The target is ThiS from Pseudomonas, a small sulfur carrier protein in thiamine biosynthesis. The site in question spans a short helical stretch, nearby strands and loops, and the start of the C-terminal tail.

Target sequence: MAVVHFPRQFMLYTDQHKTHEAEGLCVNDVLGNLTARFPALIGPVFSEDLHPLPFVGLFVNGMPVMSAQDRGRPLDSNAQLILINAVAGG

Starting nanobody: EVQLVESGGGVVQPGGSLRLSCAASGFSISRAVLYWYRQAAGIERELIASIIVLGTAMYVDSVKGRFTISRDNSENTMYLQMNSLRAEDTGLYYCTAEEEEERGGYYYEVDEYWGQGTLVTVSS

Computed backbone of the complex, before any changes:
Amino acid sequence: MAVVHFPRQFMLYTDQHKTHEAEGLCVNDVLGNLTARFPALIGPVFSEDLHPLPFVGLFVNGMPVMSAQDRGRPLDSNAQLILINAVAGG
Amino acid sequence: EVQLVESGGGVVQPGGSLRLSCAASGFSISRAVLYWYRQAAGIERELIASIIVLGTAMYVDSVKGRFTISRDNSENTMYLQMNSLRAEDTGLYYCTAEEEEERGGYYYEVDEYWGQGTLVTVSS
């Protein structure tokens, strides 16, 4: 079970909560399950391929998730996923 | 002293329009993420709109297409244009701001400020 933390504005696309538990063996699984529960996140936060948009950074246990390999790595049962606003393009 | 002061609330018939203002002092809204919340009697506050530092506006589905959040950095004021008002839009409307600091390519919240609210009543 992973815990996903959003910036406040993404509450608009969920149930008014910033923090959500979601199951998954890796980041892609967690994001797949989360977006299945909250489909409104697709478009404004994630692409249809479940990639965060350029304005969104994703961290797992304090480490940035930058590549497909990062998203496929196994998660432990206490994984903390943090989404944060990024400066896209500098 | 930091202050956010809402205005523009009032009584309007269904289908009507109102424009809410939120004037900021003591900080610059140009470096802030800005929000509107509303609260109907007896229920939890609901986040309804946000505009980020880079200018992207976001809305909850129930107001999308009817409400428009905007900012005027030269007047240090944000707005909520409310069109096609419905009885369910009745409530106390709050503006809030989160000051942001850029570190390492990401924006981090530094401080958060809240207004006291302005009442909107939609009734026939």

Residues are numbered sequentially along each chain, not by an antibody scheme. At the start, the nanobody's CDR1, CDR2, framework and part of CDR3 meet the target helix around Arg8 and Gln9, while the middle of CDR3 runs alongside target residues Ile84 to Val87. All structures and binding outcomes here are computational estimates, and none has been measured.

What happens with p.Val33Ile and p.Glu112Asp in the binder?

Prediction: The mutant scores above the starting design and becomes the running best. In CDR1, Val33 has no steady contact, whereas Ile33 grazes target Gln9 and Asn85. In CDR3, the shorter Asp112 keeps the salt bridge to target Arg8 but stops packing against it, as does binder Tyr37. The charge pair may matter more than that packing, though either swap could supply the gain.

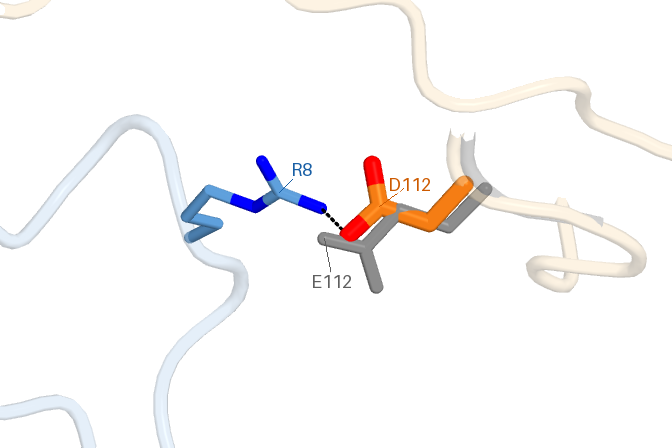
The p.Glu112Asp swap beside target Arg8, with the old side chain gray, the new one orange and the target blue. Each close-up shows one of several predicted models, with close polar atoms joined by dashes; the text follows the consensus of the predictions, so the two can differ.

How do p.Met58Tyr and p.Tyr106Ile fare?

Prediction: Predicted binding is far weaker, and no reliable pose emerges. In the running best, CDR2's Met58 nestles against target Gln9, Phe10, Tyr13 and Phe55, while CDR3's Tyr106 covers target Phe59, Ile84 and Ala86. A rigid ring may fit poorly where methionine can bend, or isoleucine may cover too little surface.

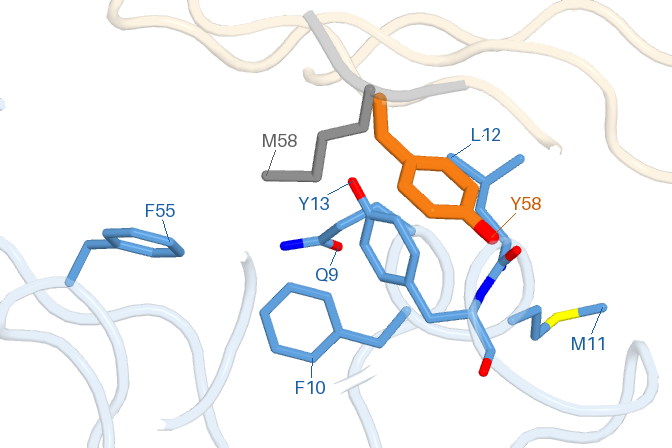
The p.Met58Tyr swap overlaid on the earlier pose, near target Gln9, Phe10, Tyr13 and Phe55.

What about p.Tyr35His with p.Tyr106Ala?

Prediction: This pair scores far below the running best. CDR1's His35 retains tyrosine's packing on target Arg8 and Gln9, but Ala106 loses hold of the hydrophobic patch. The pose shifts, and CDR3 loses its backbone hydrogen bonds to target Asn85 and Val87, suggesting that the Tyr106 ring helps seat the loop.

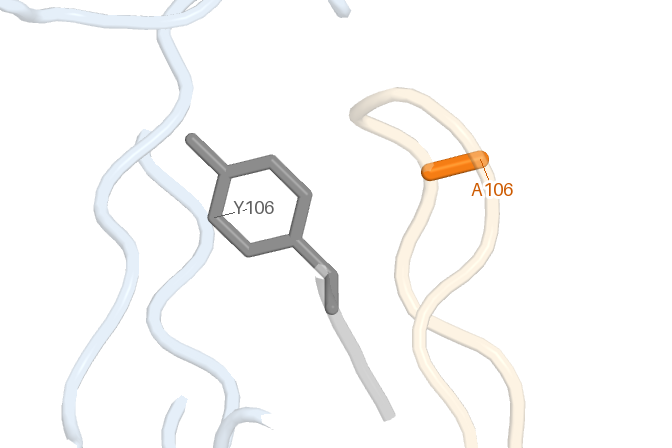
The p.Tyr106Ala swap, with the old binder overlaid on the new pose and no target residue close enough to draw.

What follows from p.Leu54Gly and p.Thr56Ile?

Prediction: Predicted binding is improved, and both CDR2 swaps carry forward. Neither leucine nor glycine at binder position 54 makes a steady contact. Ile56, unlike threonine, packs against target Phe55, and binder Ile52 joins it there. More hydrocarbon around that ring is a plausible source of the gain, although the swaps are not tested apart.

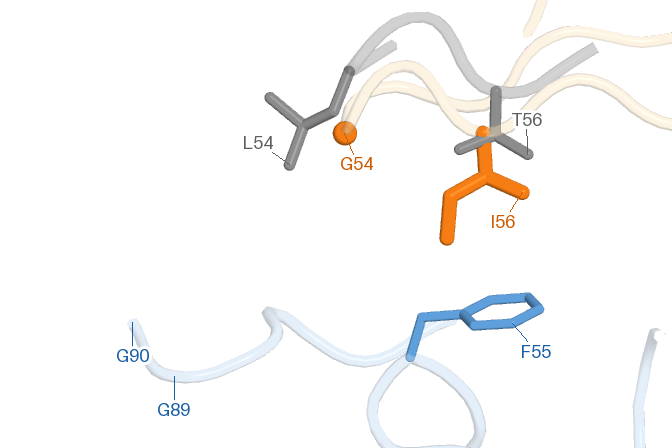
The p.Thr56Ile and p.Leu54Gly swaps with target Phe55, Gly89 and Gly90.

Where do p.Val53Ile and p.Gly54Leu lead?

Prediction: Predicted binding is stronger, making this the running best. Binder position 53 still has no steady contact, while the restored Leu54 now brushes target Phe55. Binder Thr96 loses its hydrogen bond to target Arg8. These contacts do not readily explain the improvement.

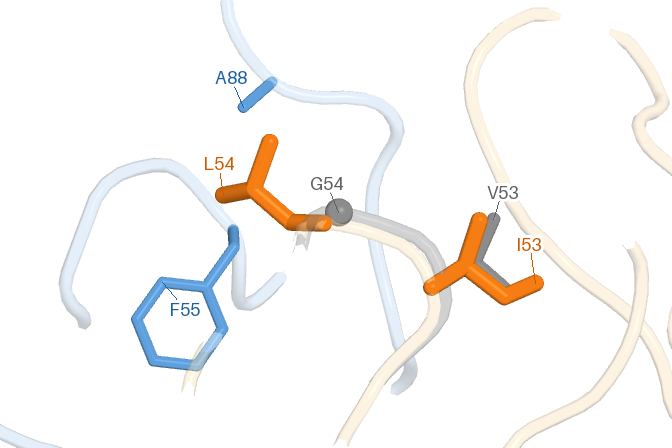
The p.Gly54Leu and p.Val53Ile swaps with target Phe55 and Ala88.

How does the binder respond to p.Tyr35Glu and p.Met58His?

Prediction: The mutant scores below the running best. Glu35 forms a salt bridge with target Arg8, and His58 keeps the aromatic contacts while adding a hydrogen bond to target Tyr13. Both, however, stop packing against target Gln9. The new polar bonds may not repay that loss and the cost of shedding water, even with extra contacts from framework Tyr37 and Leu47.

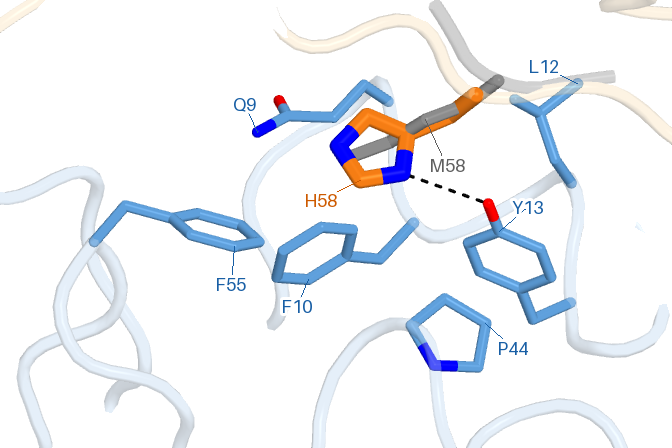
The p.Met58His swap among target Gln9, Phe10, Tyr13 and Phe55.

What do p.Ile56Tyr and p.Glu102Arg do?

Prediction: Predicted binding is sharply reduced, with no dependable pose. The swaps replace Ile56, which rests on target Phe55, and CDR3's Glu102, which rests on target Val87. Added bulk or the reversed charge could be responsible.

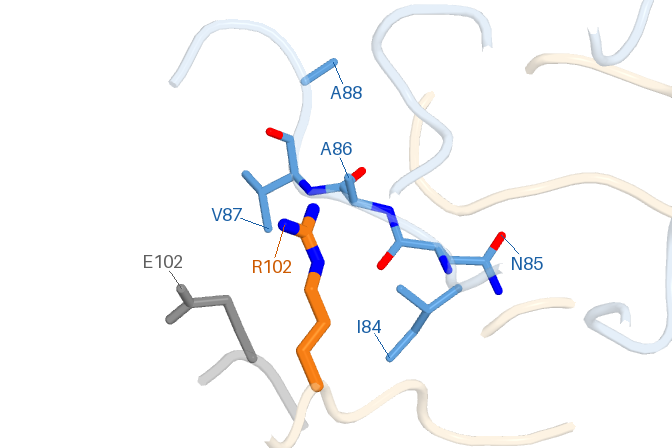
The p.Glu102Arg swap overlaid on the earlier pose, beside target Ile84 to Ala88.

And p.Tyr59Met together with p.Gly105Phe?

Prediction: The mutant scores far below the running best and cannot be placed with confidence. Binder Tyr59 in CDR2 only skims target Leu12 and Tyr13, but CDR3's Gly105 makes a backbone hydrogen bond with target Val87. Glycine allows close approaches and unusual backbone angles, which phenylalanine may prevent.

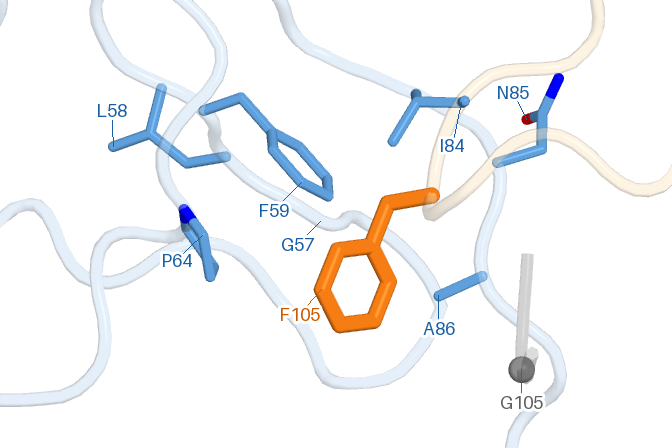
The p.Gly105Phe swap overlaid on the earlier pose, near target Phe59, Ile84, Asn85 and Ala86.

What comes of pairing p.Tyr35Glu with p.Leu54Val?

Prediction: Predicted binding is weaker. Binder position 54 trades a light touch on target Phe55 for one on target Ala88. Glu35 again gains the salt bridge to target Arg8 and loses target Gln9. Since both mutants carrying it score lower, a ring spanning the two residues seems preferable to another acid.

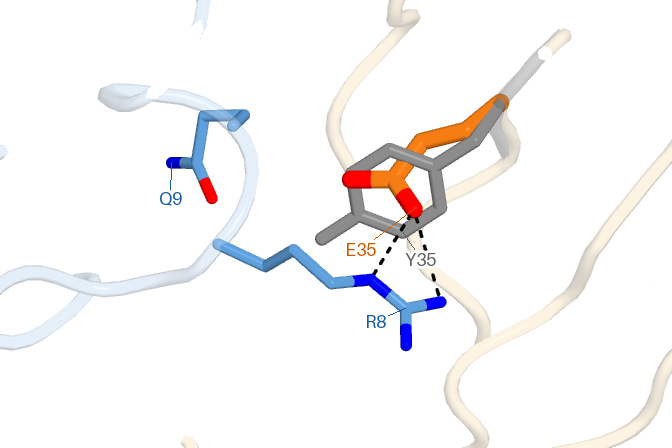
The p.Tyr35Glu swap beside target Arg8 and Gln9.

How do p.Tyr35Phe and p.Asp112Glu compare with the running best?

Prediction: Predicted binding is essentially unchanged, so neither swap is kept. Phe35 packs against target Arg8 and Gln9 just as tyrosine does, suggesting the hydroxyl adds little. Glu112 preserves the salt bridge to Arg8 and packs against it again.

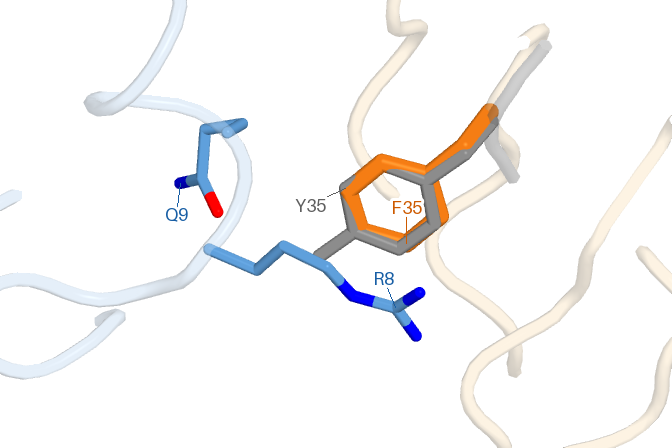
The p.Tyr35Phe swap beside target Arg8 and Gln9.

What is the effect of p.Glu102Trp and p.Glu109Gln?

Prediction: Predicted binding is much weaker, and the pose is uncertain. Two CDR3 acids disappear: Glu102, which lies against target Val87, and Glu109, at the fringe of target Arg8. Tryptophan may crowd the loop, or the lost negative charge may matter.

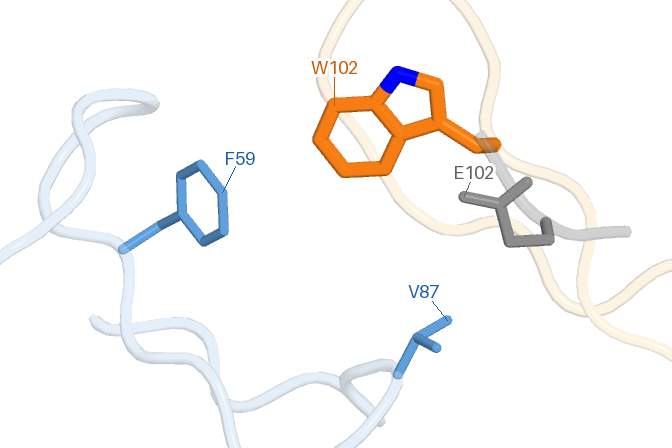
The p.Glu102Trp swap overlaid on the earlier pose, with target Phe59 and Val87.

What if p.Tyr35Phe comes with p.Ile56Leu?

Prediction: The mutant scores about level with the running best, which stays. Phe35 again holds target Arg8 and Gln9, and Leu56 takes over isoleucine's packing on target Phe55. Both positions appear to accept a close chemical relative.

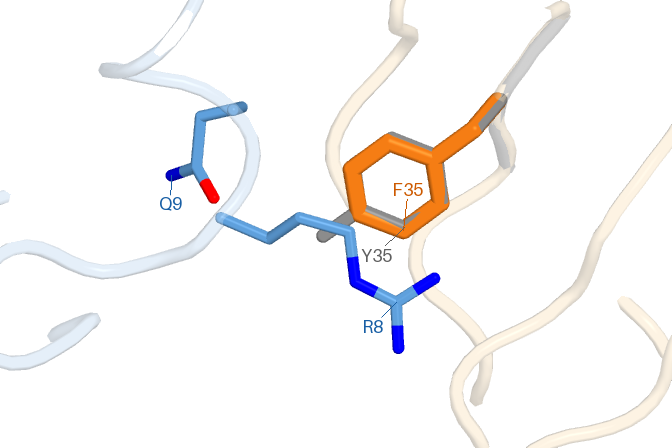
Target Arg8 and Gln9 around the p.Tyr35Phe swap.

How do p.Glu102His and p.Gly105Trp play out?

Prediction: Predicted binding is greatly reduced, leaving no trustworthy pose. Both original residues engage target Val87, Glu102 through packing and Gly105 through its backbone. Rings at these positions may keep CDR3 from lying close to the target's tail.

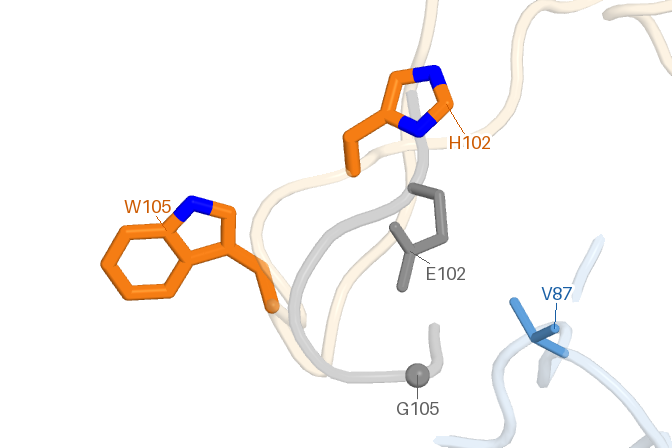
The p.Gly105Trp and p.Glu102His swaps overlaid on the earlier pose, beside target Val87.

What results from p.Ser50Tyr and p.Asp112Gln?

Prediction: This mutant scores far below the running best, with no convincing pose. CDR2's small Ser50 sits just within reach of target Gln9 and Leu12, where tyrosine may not fit. Neutral Gln112 also cannot reproduce aspartate's salt bridge to target Arg8.

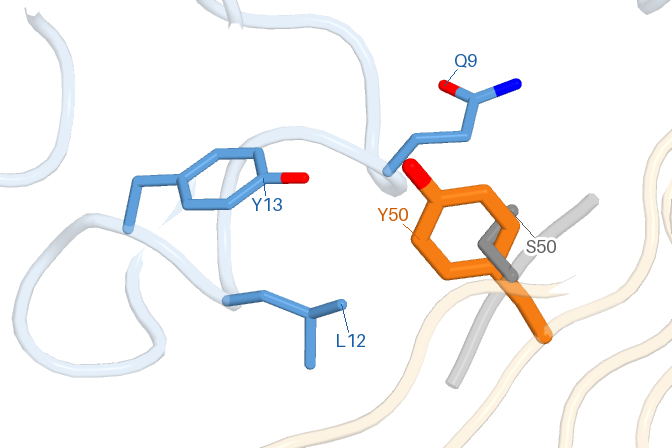
The p.Ser50Tyr swap near target Gln9, Leu12 and Tyr13.

What about p.Met58Trp alongside p.Gly105Tyr?

Prediction: Predicted binding is far weaker, and the binder has no reliable placement. Tryptophan may be too large for Met58's space among target Phe10, Tyr13 and Phe55. Tyrosine could equally disrupt Gly105's backbone bond to target Val87.

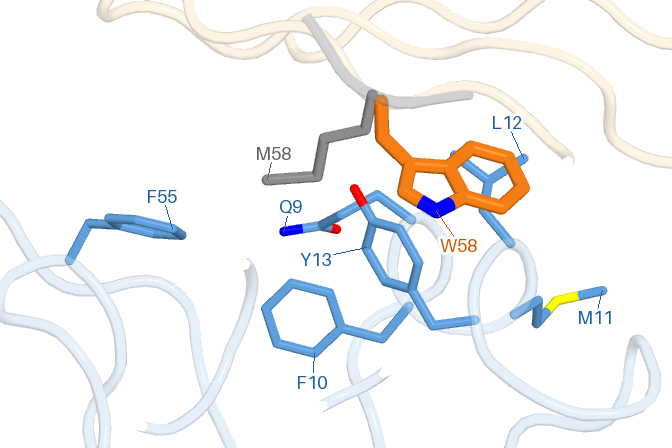
The p.Met58Trp swap overlaid on the earlier pose, near target Gln9, Phe10, Tyr13 and Phe55.

What do the neighboring swaps p.Gly105Tyr and p.Tyr106Gly do?

Prediction: They score far below the running best. Gly106 loses the packing on target Phe59, Ile84 and Ala86, while Tyr105 only grazes target Gly62 and Ile84. The pose shifts, and the backbone bonds to target Asn85 and Val87 disappear. Apparently the ring cannot do the same job from one position earlier.

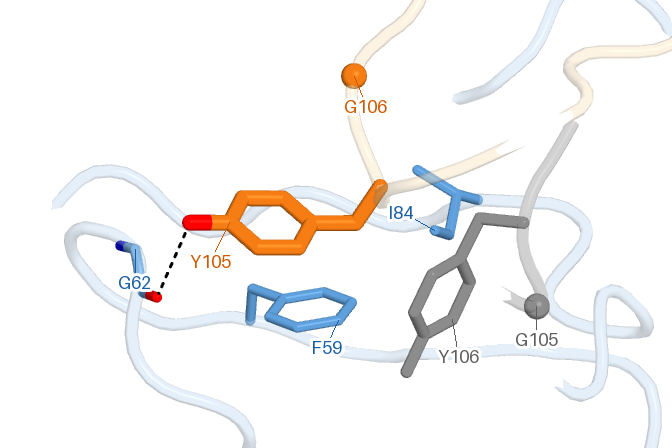
The p.Tyr106Gly and p.Gly105Tyr swaps near target Phe59, Gly62 and Ile84, with the old binder overlaid on the new pose.

How does a mutant with p.Glu98Gln and p.Asp112Trp fare?

Prediction: Its predicted binding is severely reduced, and no firm pose emerges. In the running best, CDR3's Glu98 and Asp112 both form salt bridges with target Arg8. Removing those charges probably leaves the arginine poorly paired, and tryptophan's bulk may add to the problem.

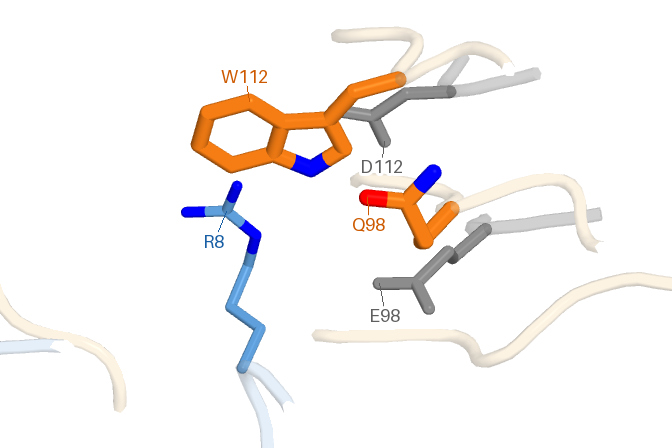
The p.Asp112Trp and p.Glu98Gln swaps around target Arg8.

What happens with p.Ile56Phe and p.Tyr106Phe?

Prediction: The pair scores below the running best. Phe56 still packs against target Phe55, and Phe106 still covers target Phe59, Ile84 and Ala86, so the contacts do not explain the drop. Either the larger side chain at 56 or the missing hydroxyl at 106 could contribute.

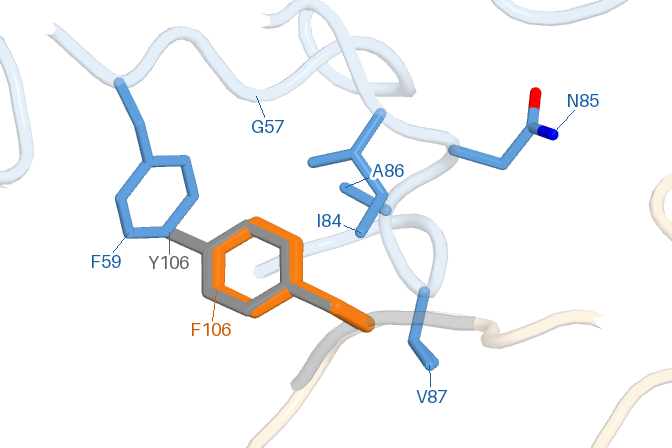
The p.Tyr106Phe swap near target Phe59, Ile84 and Ala86.

The overall best is the fifth mutant, which carries p.Val33Ile, p.Val53Ile, p.Thr56Ile and p.Glu112Asp, with binder position 54 back at its original leucine. Its predicted binding is far stronger than the starting design's, and its interface is modeled with confidence.

Final nanobody: EVQLVESGGGVVQPGGSLRLSCAASGFSISRAILYWYRQAAGIERELIASIIILGIAMYVDSVKGRFTISRDNSENTMYLQMNSLRAEDTGLYYCTAEEEEERGGYYYEVDDYWGQGTLVTVSS

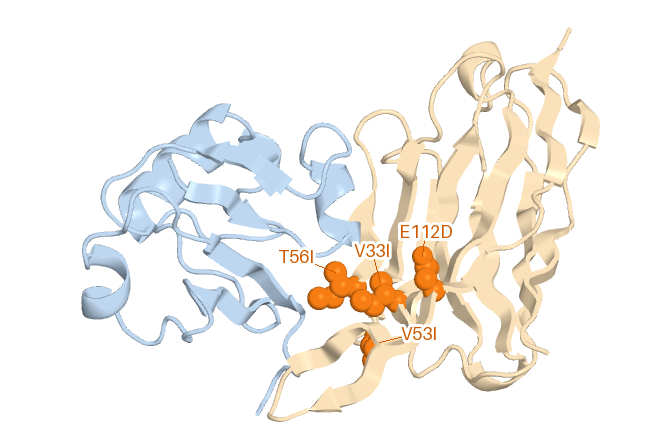
The whole final complex, with the target pale blue, the binder pale orange and the side chains that differ from the start as orange spheres.

The predictions favor a binder that serves three parts of this target, though the paired swaps make each single-position preference an inference. At target Arg8, they favor acids at binder positions 98 and 112, with either aspartate or glutamate at 112. Tyrosine or phenylalanine at binder position 35 spans target Arg8 and Gln9, while framework Leu47 meets target Leu12 and Gln16 nearby.

Around target Phe10, Tyr13 and Phe55, they favor nonaromatic hydrophobic side chains in CDR2: Ile52, isoleucine or leucine at 56, and flexible Met58. Along target Ile84 to Val87, they favor a close-lying CDR3, with Gly105 and Tyr107 pairing backbone to backbone, Glu102 and Tyr108 packing alongside, and Tyr106 covering the patch that includes target Phe59.

The binder changes to avoid, on these predictions, are neutralizing the acids around target Arg8, putting glutamate at 35, replacing Glu102 with a larger residue, giving up Tyr106, and introducing rings at 50, 56, 58 or 105.